User: Which surface does this minibinder cover? The target is a Streptosporangiaceae glucoamylase, possibly just one domain of it.

Target: MAVGPRSSRGGPGVGGPGGQGHLRKWLGSDAVDGSLLACVEPFGLYPAGHPVGEATVAEVERQLARDGGVYRYLDDTFYGGGRWLLLAGFLGWNHARAGRRAEAGRYLEWMAAQATPAGDLPEQVSDLLLAPERRQEWLDRWGPVATPLLWSHGMYLILADELGVTA

Starting binder: MKELVKIFLKKFIELFKEELKKNKDNGPIIEEIVEEAQNSDGEDDLVKKQFEKAKKQAEKKKDVSPPYLIIPVIIIVIVYNRIIKRRK

Modelled complex:
Amino acid sequence: MAVGPRSSRGGPGVGGPGGQGHLRKWLGSDAVDGSLLACVEPFGLYPAGHPVGEATVAEVERQLARDGGVYRYLDDTFYGGGRWLLLAGFLGWNHARAGRRAEAGRYLEWMAAQATPAGDLPEQVSDLLLAPERRQEWLDRWGPVATPLLWSHGMYLILADELGVTA
Amino acid sequence: MKELVKIFLKKFIELFKEELKKNKDNGPIIEEIVEEAQNSDGEDDLVKKQFEKAKKQAEKKKDVSPPYLIIPVIIIVIVYNRIIKRRK
Repeated sequence: MAVGPRSSRGGPGVGGPGGQGHLRKWLGSDAVDGSLLACVEPFGLYPAGHPVGEATVAEVERQLARDGGVYRYLDDTFYGGGRWLLLAGFLGWNHARAGRRAEAGRYLEWMAAQATPAGDLPEQVSDLLLAPERRQEWLDRWGPVATPLLWSHGMYLILADELGVTA
Repeated sequence: MKELVKIFLKKFIELFKEELKKNKDNGPIIEEIVEEAQNSDGEDDLVKKQFEKAKKQAEKKKDVSPPYLIIPVIIIVIVYNRIIKRRK
């Protein structure tokens, strides 16, 4: 279902033509999905090893992580239901804060591997779509996936810094 | 790895400058966040402070969706404070 977590009114999304719902699903979502990572871990509100944080990371990773990338939720049809760089970064960040640096490093490497030859990081990638038959309708309506996307670059940099590779 | 960081940071800065130009309503908020990051002594305290500030501003406008994209705002603050500011 394309309408997963609650959608807000169509405030403009970064890199999008506006009316996109993906950031709204991060805020006010009632689903257990990738958007919950942003509410739980980006601020360090849970100390390393906290049971709620660890359980959330584990369940999101089990359900939504595939080959380094992370889906928003299993019913996602947006652009065919691709894997998002932002969410991989959030998972990596949670791993790094819990001392699981090898896991965090794998997510960082996956994010970099999705760059175009020009060094642009996309919002999401399409090589393992949840609903490939739904991709063309979004391309027709909204154009290509946002590339580059500011938030993908920002999240990469945050994770890289957390892992000590920003010098 | 460090070369990748340089490439992705350059793109981040370019995109950030474009957002400042494009989003007239968001520009003053973003400038305020950058100024606050320059004056803060603690990164965790800065992140929490900017999150609460962005939340209050969204509530003031009575927009049920946060028009300032609270999470992206926090990402901007962290990147600026941890990476851009430190590399100067």

Advisor: It covers a largely hydrophobic patch around the target helix running from Leu150 to Glu162, mainly using its own helices 1 and 4. All structures and binding effects here are computed, not measured.

User: What does Phe8→Ile + Phe12→Ile + Ser65→Glu do to the binder?

Advisor: On helix 1, Phe8 sits among target Ala112, Ala115, Gly119, Leu121 and Tyr156, while Phe12 covers target Leu150, His153, Gly154 and Leu157. Loop residue Ser65 has no stable contact. The variant is predicted to be neutral, so the start remains the running best. In a shifted pose, both isoleucines touch target His153 and Leu157, suggesting that aliphatic groups can stand in for the rings.

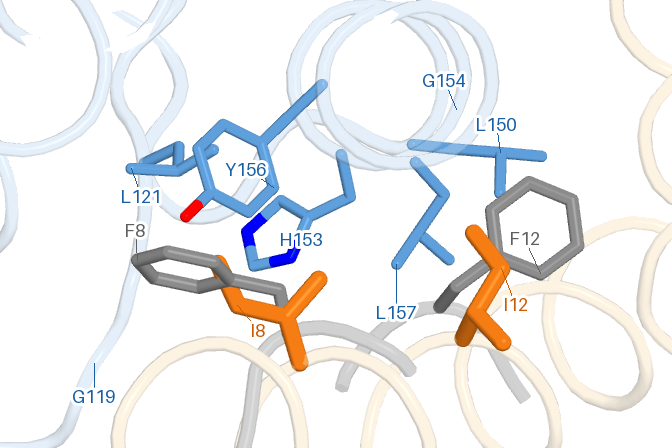
Phe8→Ile + Phe12→Ile near target His153 and Leu157, with old side chains gray, new ones orange and target residues blue. The close-ups each come from a single predicted structure, whose polar contacts are dashed; the text goes by what most predictions agree on, which may be fewer bonds.

User: And Lys11→Leu + Val47→Leu + Ile71→Val?

Advisor: Lys11 on helix 1 forms a salt bridge with target Asp120. Val47 on helix 3 touches target Phe43, and Ile71 on helix 4 meets target Phe90. The calculation disfavors this variant. Leu11 rests against target Gly119 and His153 but cannot pair with a charge, which may explain the setback.

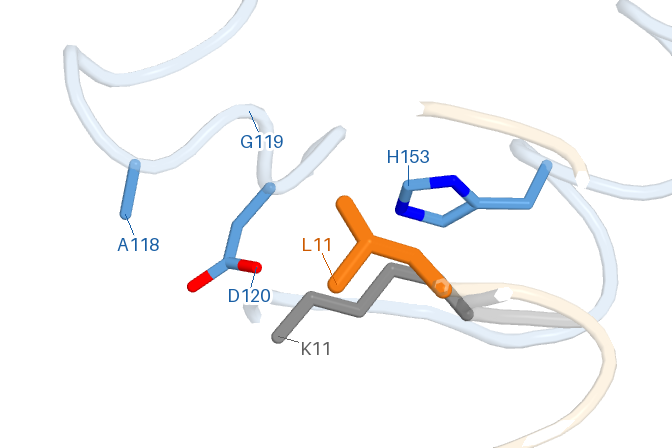
Lys11→Leu beside target Gly119, Asp120 and His153.

User: What about Met1→Arg + Val5→Leu + Leu9→Met?

Advisor: At the binder's N-terminal end, Met1 touches target Leu108 and Val165, Val5 meets Val165 and Thr166, and Leu9 meets Leu157. The predicted effect is neutral. Leu5 adds target Tyr156 and Ala167, Met9 keeps Leu157, and Arg1 only grazes Glu109, so gains and losses may cancel.

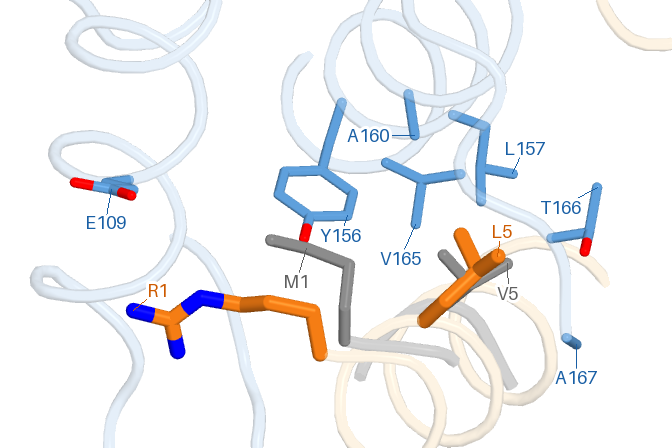
Met1→Arg + Val5→Leu near target Glu109, Tyr156 and Val165.

User: How does Pro72→Glu + Val79→Leu + Arg82→Asp fare?

Advisor: Along helix 4, Pro72 touches target Trp151, Val79 fits against Gly154, Leu157 and Ile158, and Arg82 pairs with Glu162. This variant is strongly disfavored by the calculation, and no reliable pose emerges. Asp82 would plausibly repel target Asp161 and Glu162, though the other mutations may contribute.

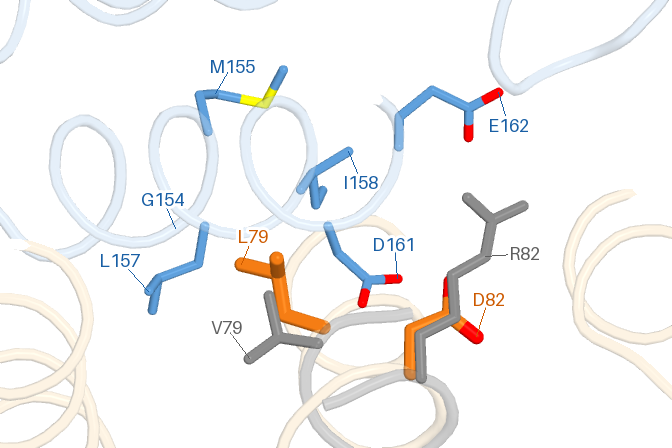
Val79→Leu + Arg82→Asp near target Gly154, Asp161 and Glu162.

User: And Lys2→Trp + Lys11→Met + Val47→Leu?

Advisor: Lys2 on helix 1 brushes target Val165 and Ala167, Lys11 pairs with Asp120, and Val47 touches Phe43. The combination is predicted to be strongly deleterious. The binder cannot be placed with confidence, so blaming the missing salt bridge is tentative.

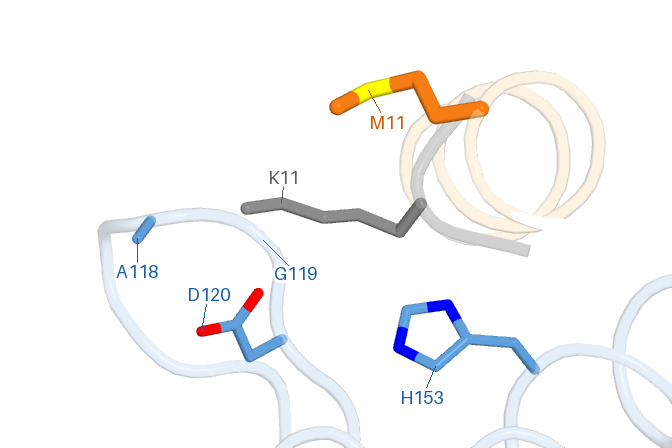
Lys11→Met laid onto the earlier pose, near target Asp120 and His153.

User: What happens with Phe8→Trp + Lys11→Glu + Phe51→Leu?

Advisor: Phe8 fills the pocket by target Leu121, Lys11 pairs with Asp120, and Phe51 on helix 3 touches target Phe43. The calculation strongly disfavors the variant and gives no trustworthy pose. Pocket crowding and repulsion between binder Glu11 and target Asp120 are both plausible.

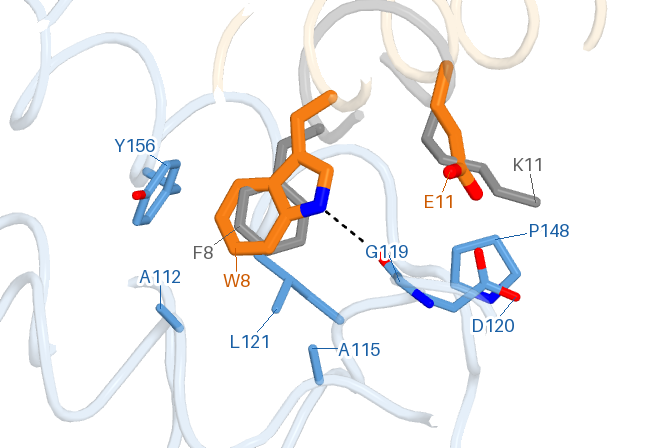
Phe8→Trp + Lys11→Glu near target Asp120, Leu121 and Tyr156.

User: And Phe8→Gln + Phe12→Asn + Pro72→Leu?

Advisor: The two phenylalanines lie around target His153, and Pro72 touches target Trp151. This is predicted to be deleterious. The pose shifts, with Gln8 hydrogen-bonding to the target's Gly119 backbone, Asn12 to His153, and Leu72 reaching Leu150. These gains probably cannot repay the reduced hydrophobic burial and the loss of the binder's Lys11 salt bridge.

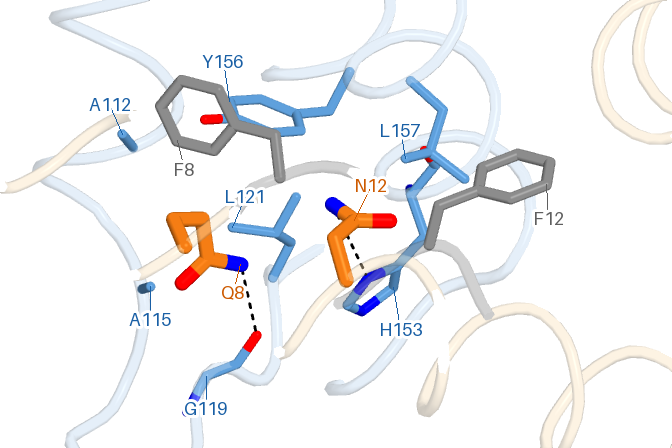
Phe8→Gln + Phe12→Asn near target Gly119 and His153, with the old binder laid onto the new pose.

User: What about Phe8→Tyr + Ile70→Thr + Ile71→Val?

Advisor: Phe8 occupies its pocket, with a backbone hydrogen bond to target His153. On helix 4, Ile70 has no steady partner and Ile71 touches target Phe90. The variant is disfavored by the calculation. Tyr8 loses that bond and target Ala112, although Thr70 gains target Phe43 and Val71 adds Leu86. The pocket may accommodate a hydroxyl poorly, but Val71 also appears in an earlier disfavored variant.

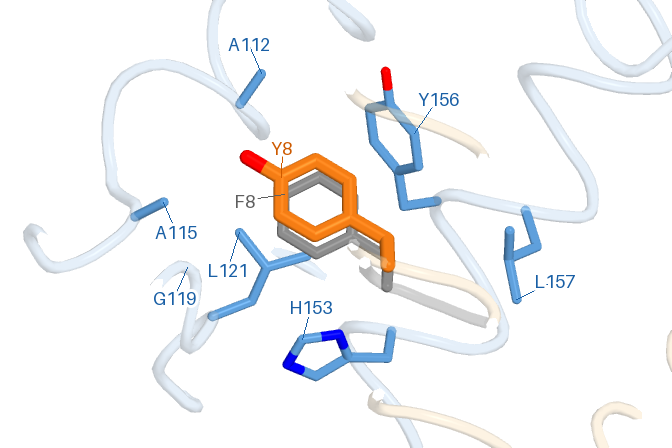
Phe8→Tyr among target Ala112, Leu121 and Tyr156.

User: And Phe8→Gln + Lys11→Ala + Val47→Ile?

Advisor: These residues engage the target's Leu121 pocket, Asp120 and Phe43, respectively. The predicted effect is deleterious. Gln8 hydrogen-bonds to target Gly119 and His153, and Ile47 adds Pro42, but Ala11 merely brushes His153. A polar pocket residue and a missing salt bridge are the likely costs.

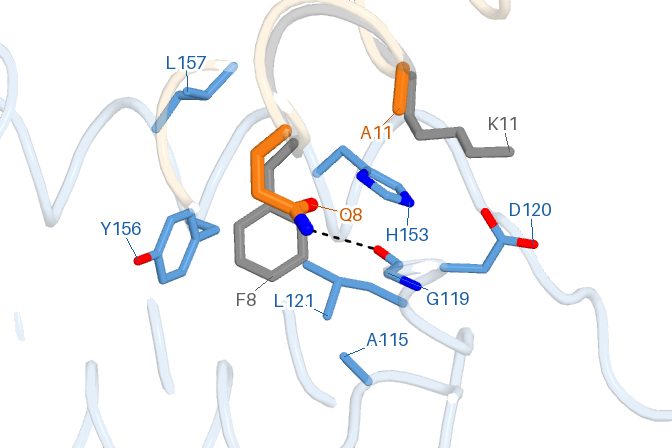
Phe8→Gln + Lys11→Ala near target Gly119, Asp120 and His153.

User: How does Pro28→Lys + Tyr68→Asp + Pro72→Leu fare?

Advisor: Pro28 on helix 2 and Tyr68 on helix 4 make no lasting contact, while Pro72 touches target Trp151. The variant is predicted to be beneficial and becomes the running best, carrying all three mutations forward. In a shifted pose, Asp68 meets target Trp151 and Leu72 spans Leu150 and Trp151, while Lys28 stays off the interface. Fuller packing around the tryptophan may help, though no mutation is isolated.

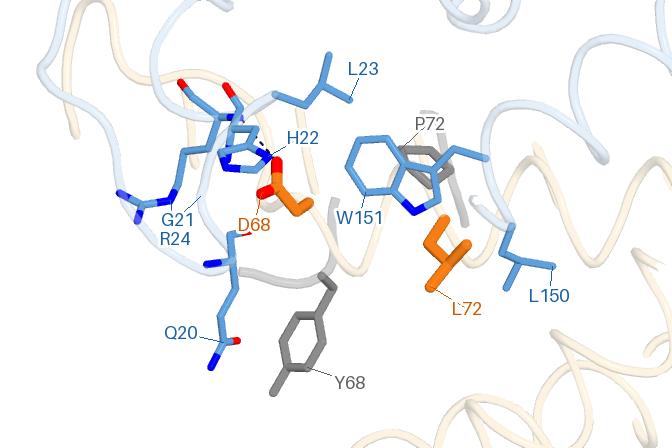
Tyr68→Asp + Pro72→Leu near target Arg24, Leu150 and Trp151, with the old binder laid onto the new pose.

User: What about Phe8→Ala + Phe12→Leu + Asp68→Phe?

Advisor: Phe8 fills its pocket, Phe12 covers target Gly154 and its neighbors, and Asp68 touches target Trp151. Against the new running best, the calculation strongly disfavors this. Leu12 keeps most contacts and Phe68 keeps Trp151, but Ala8 reaches only target Tyr156 and Leu157. The vacated pocket is a likely cause.

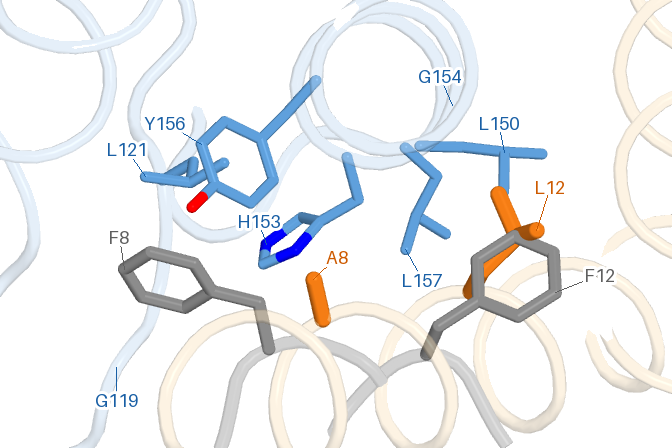
Phe8→Ala + Phe12→Leu near target Leu121, Tyr156 and Leu157.

User: And Phe8→Trp + Asp63→Trp + Asp68→Tyr?

Advisor: Phe8 sits by target Leu121, Asp68 meets target Trp151, and loop residue Asp63 has no stable partner. The set is predicted to be deleterious. Trp8 stays in the pocket and hydrogen-bonds to the target's Gly119 backbone, Tyr68 keeps Trp151, and Trp63 remains unengaged. The pose shifts, but the contacts offer no clear explanation.

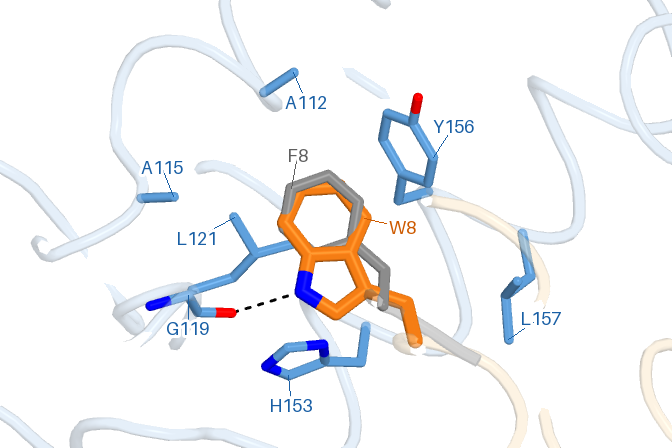
Phe8→Trp among target Gly119, Leu121 and Tyr156.

User: What happens with Leu9→Ser + Phe12→Glu + Arg82→Met?

Advisor: Leu9 and Phe12 both cover target Leu157, while Arg82 pairs with target Glu162 and lies near the like-charged Arg97. The prediction is strongly deleterious, with no dependable pose. Polar groups on a hydrophobic face, together with a removed salt bridge, could account for it.

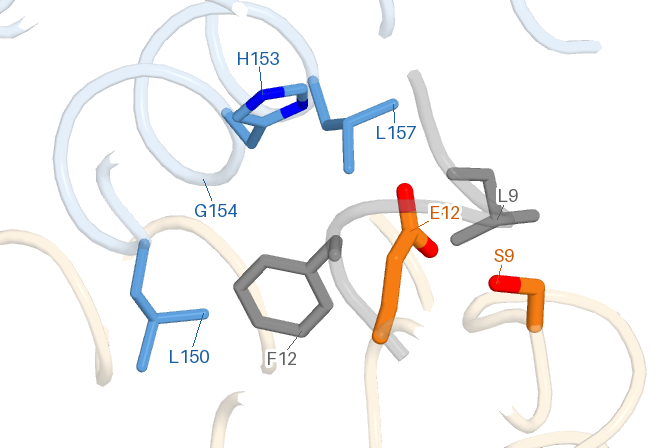
Leu9→Ser + Phe12→Glu laid onto the earlier pose, near target Leu150 and Leu157.

User: And Phe16→Leu + Pro67→Phe + Ile76→Val?

Advisor: Phe16 on helix 1 and Ile76 on helix 4 just graze target Leu150, and Pro67 on helix 4 has no steady contact. The calculation favors this variant, making it the running best. Phe67 reaches target Ser35, Ala38 and Phe43, while Leu16 still grazes Leu150 and Val76 loses touch. As the pose shifts, binder Ile70 gains target Phe43 and Arg82 pairs with Asp161, though Leu72 leaves Leu150. The newly covered patch plausibly contributes to the gain.

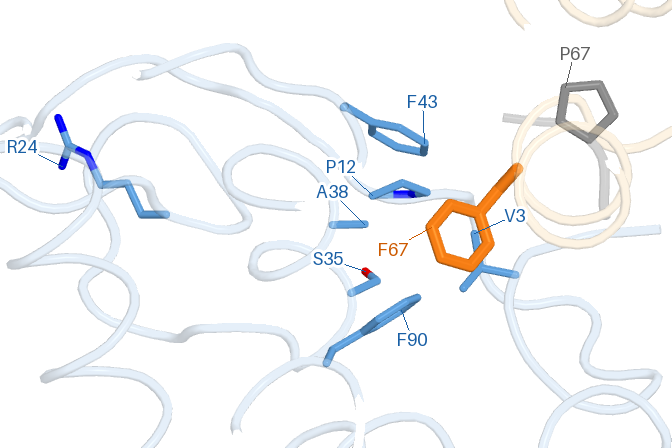
Pro67→Phe beside target Ser35, Ala38 and Phe43.

User: What about Met1→Ser + Val47→Ile + Ile71→Leu?

Advisor: Met1 touches target Leu108 and Val165, Val47 now lacks a stable contact, and Ile71 meets target Phe90 and Trp151. Predicted to be beneficial, this variant becomes the running best. Leu71 keeps the same partners, Ile47 has none, and Ser1 only skims the target. Binder Ile75 gains target Met155 and Arg82 is no longer close to target Arg97, so subtle repacking may be responsible.

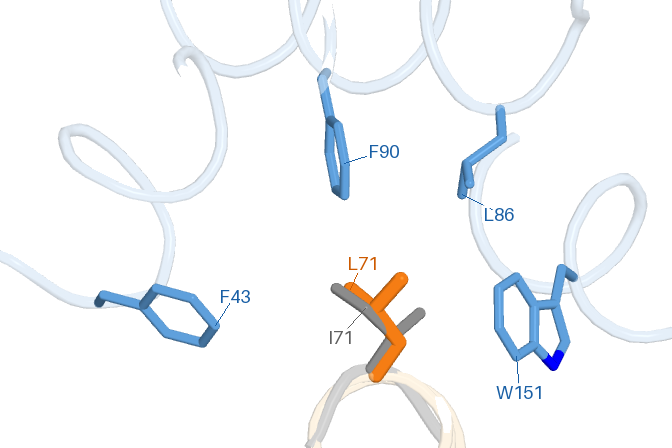
Ile71→Leu near target Phe90 and Trp151.

User: Which design is best overall?

Advisor: The current running best, which the calculation favors over the start by a large margin, with a confidently predicted interface. It carries Met1→Ser + Phe16→Leu + Pro28→Lys + Val47→Ile + Pro67→Phe + Tyr68→Asp + Ile71→Leu + Pro72→Leu + Ile76→Val.

Final binder: SKELVKIFLKKFIELLKEELKKNKDNGKIIEEIVEEAQNSDGEDDLIKKQFEKAKKQAEKKKDVSPFDLILLVIIVVIVYNRIIKRRK

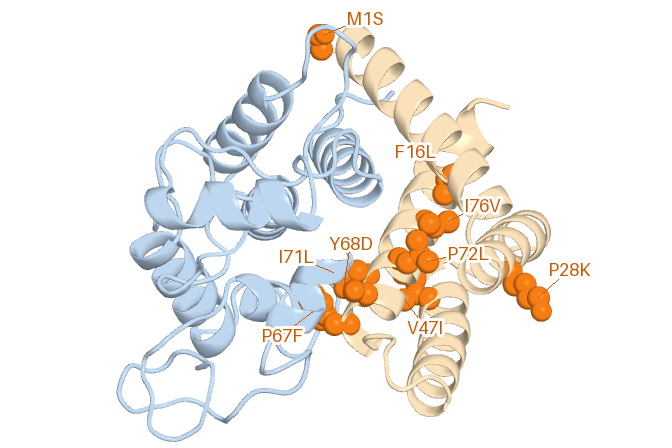
The final complex, with the target pale blue, the binder pale orange and side chains that differ from the start as orange spheres.

User: What does this target want from a binder?

Advisor: The predictions favor two hydrophobic helical faces edged with positive charges, although grouped mutations make each position's preference an inference.

On binder helix 1, they favor Phe8 in the target's Leu121 pocket and Phe12 over target Leu150 and Leu157, with isoleucines tolerated. Binder Val5, Leu9 and Leu15 extend that face, and Lys11 pairs with target Asp120.

On helix 4, they favor Phe67 against target Phe43, and Asp68, Leu71 and Leu72 in the region of target Trp151. Aliphatic binder residues 74, 75, 78, 79 and 83 continue the packing, while Arg82 and Arg86 meet target Glu162 and Asp161, respectively.

The predictions argue against tiny, polar or oversized side chains at binder position 8, polar ones at 12, and possibly valine at 71. Every variant that gives up the positive charge at 11 or 82 is also disfavored by the calculation.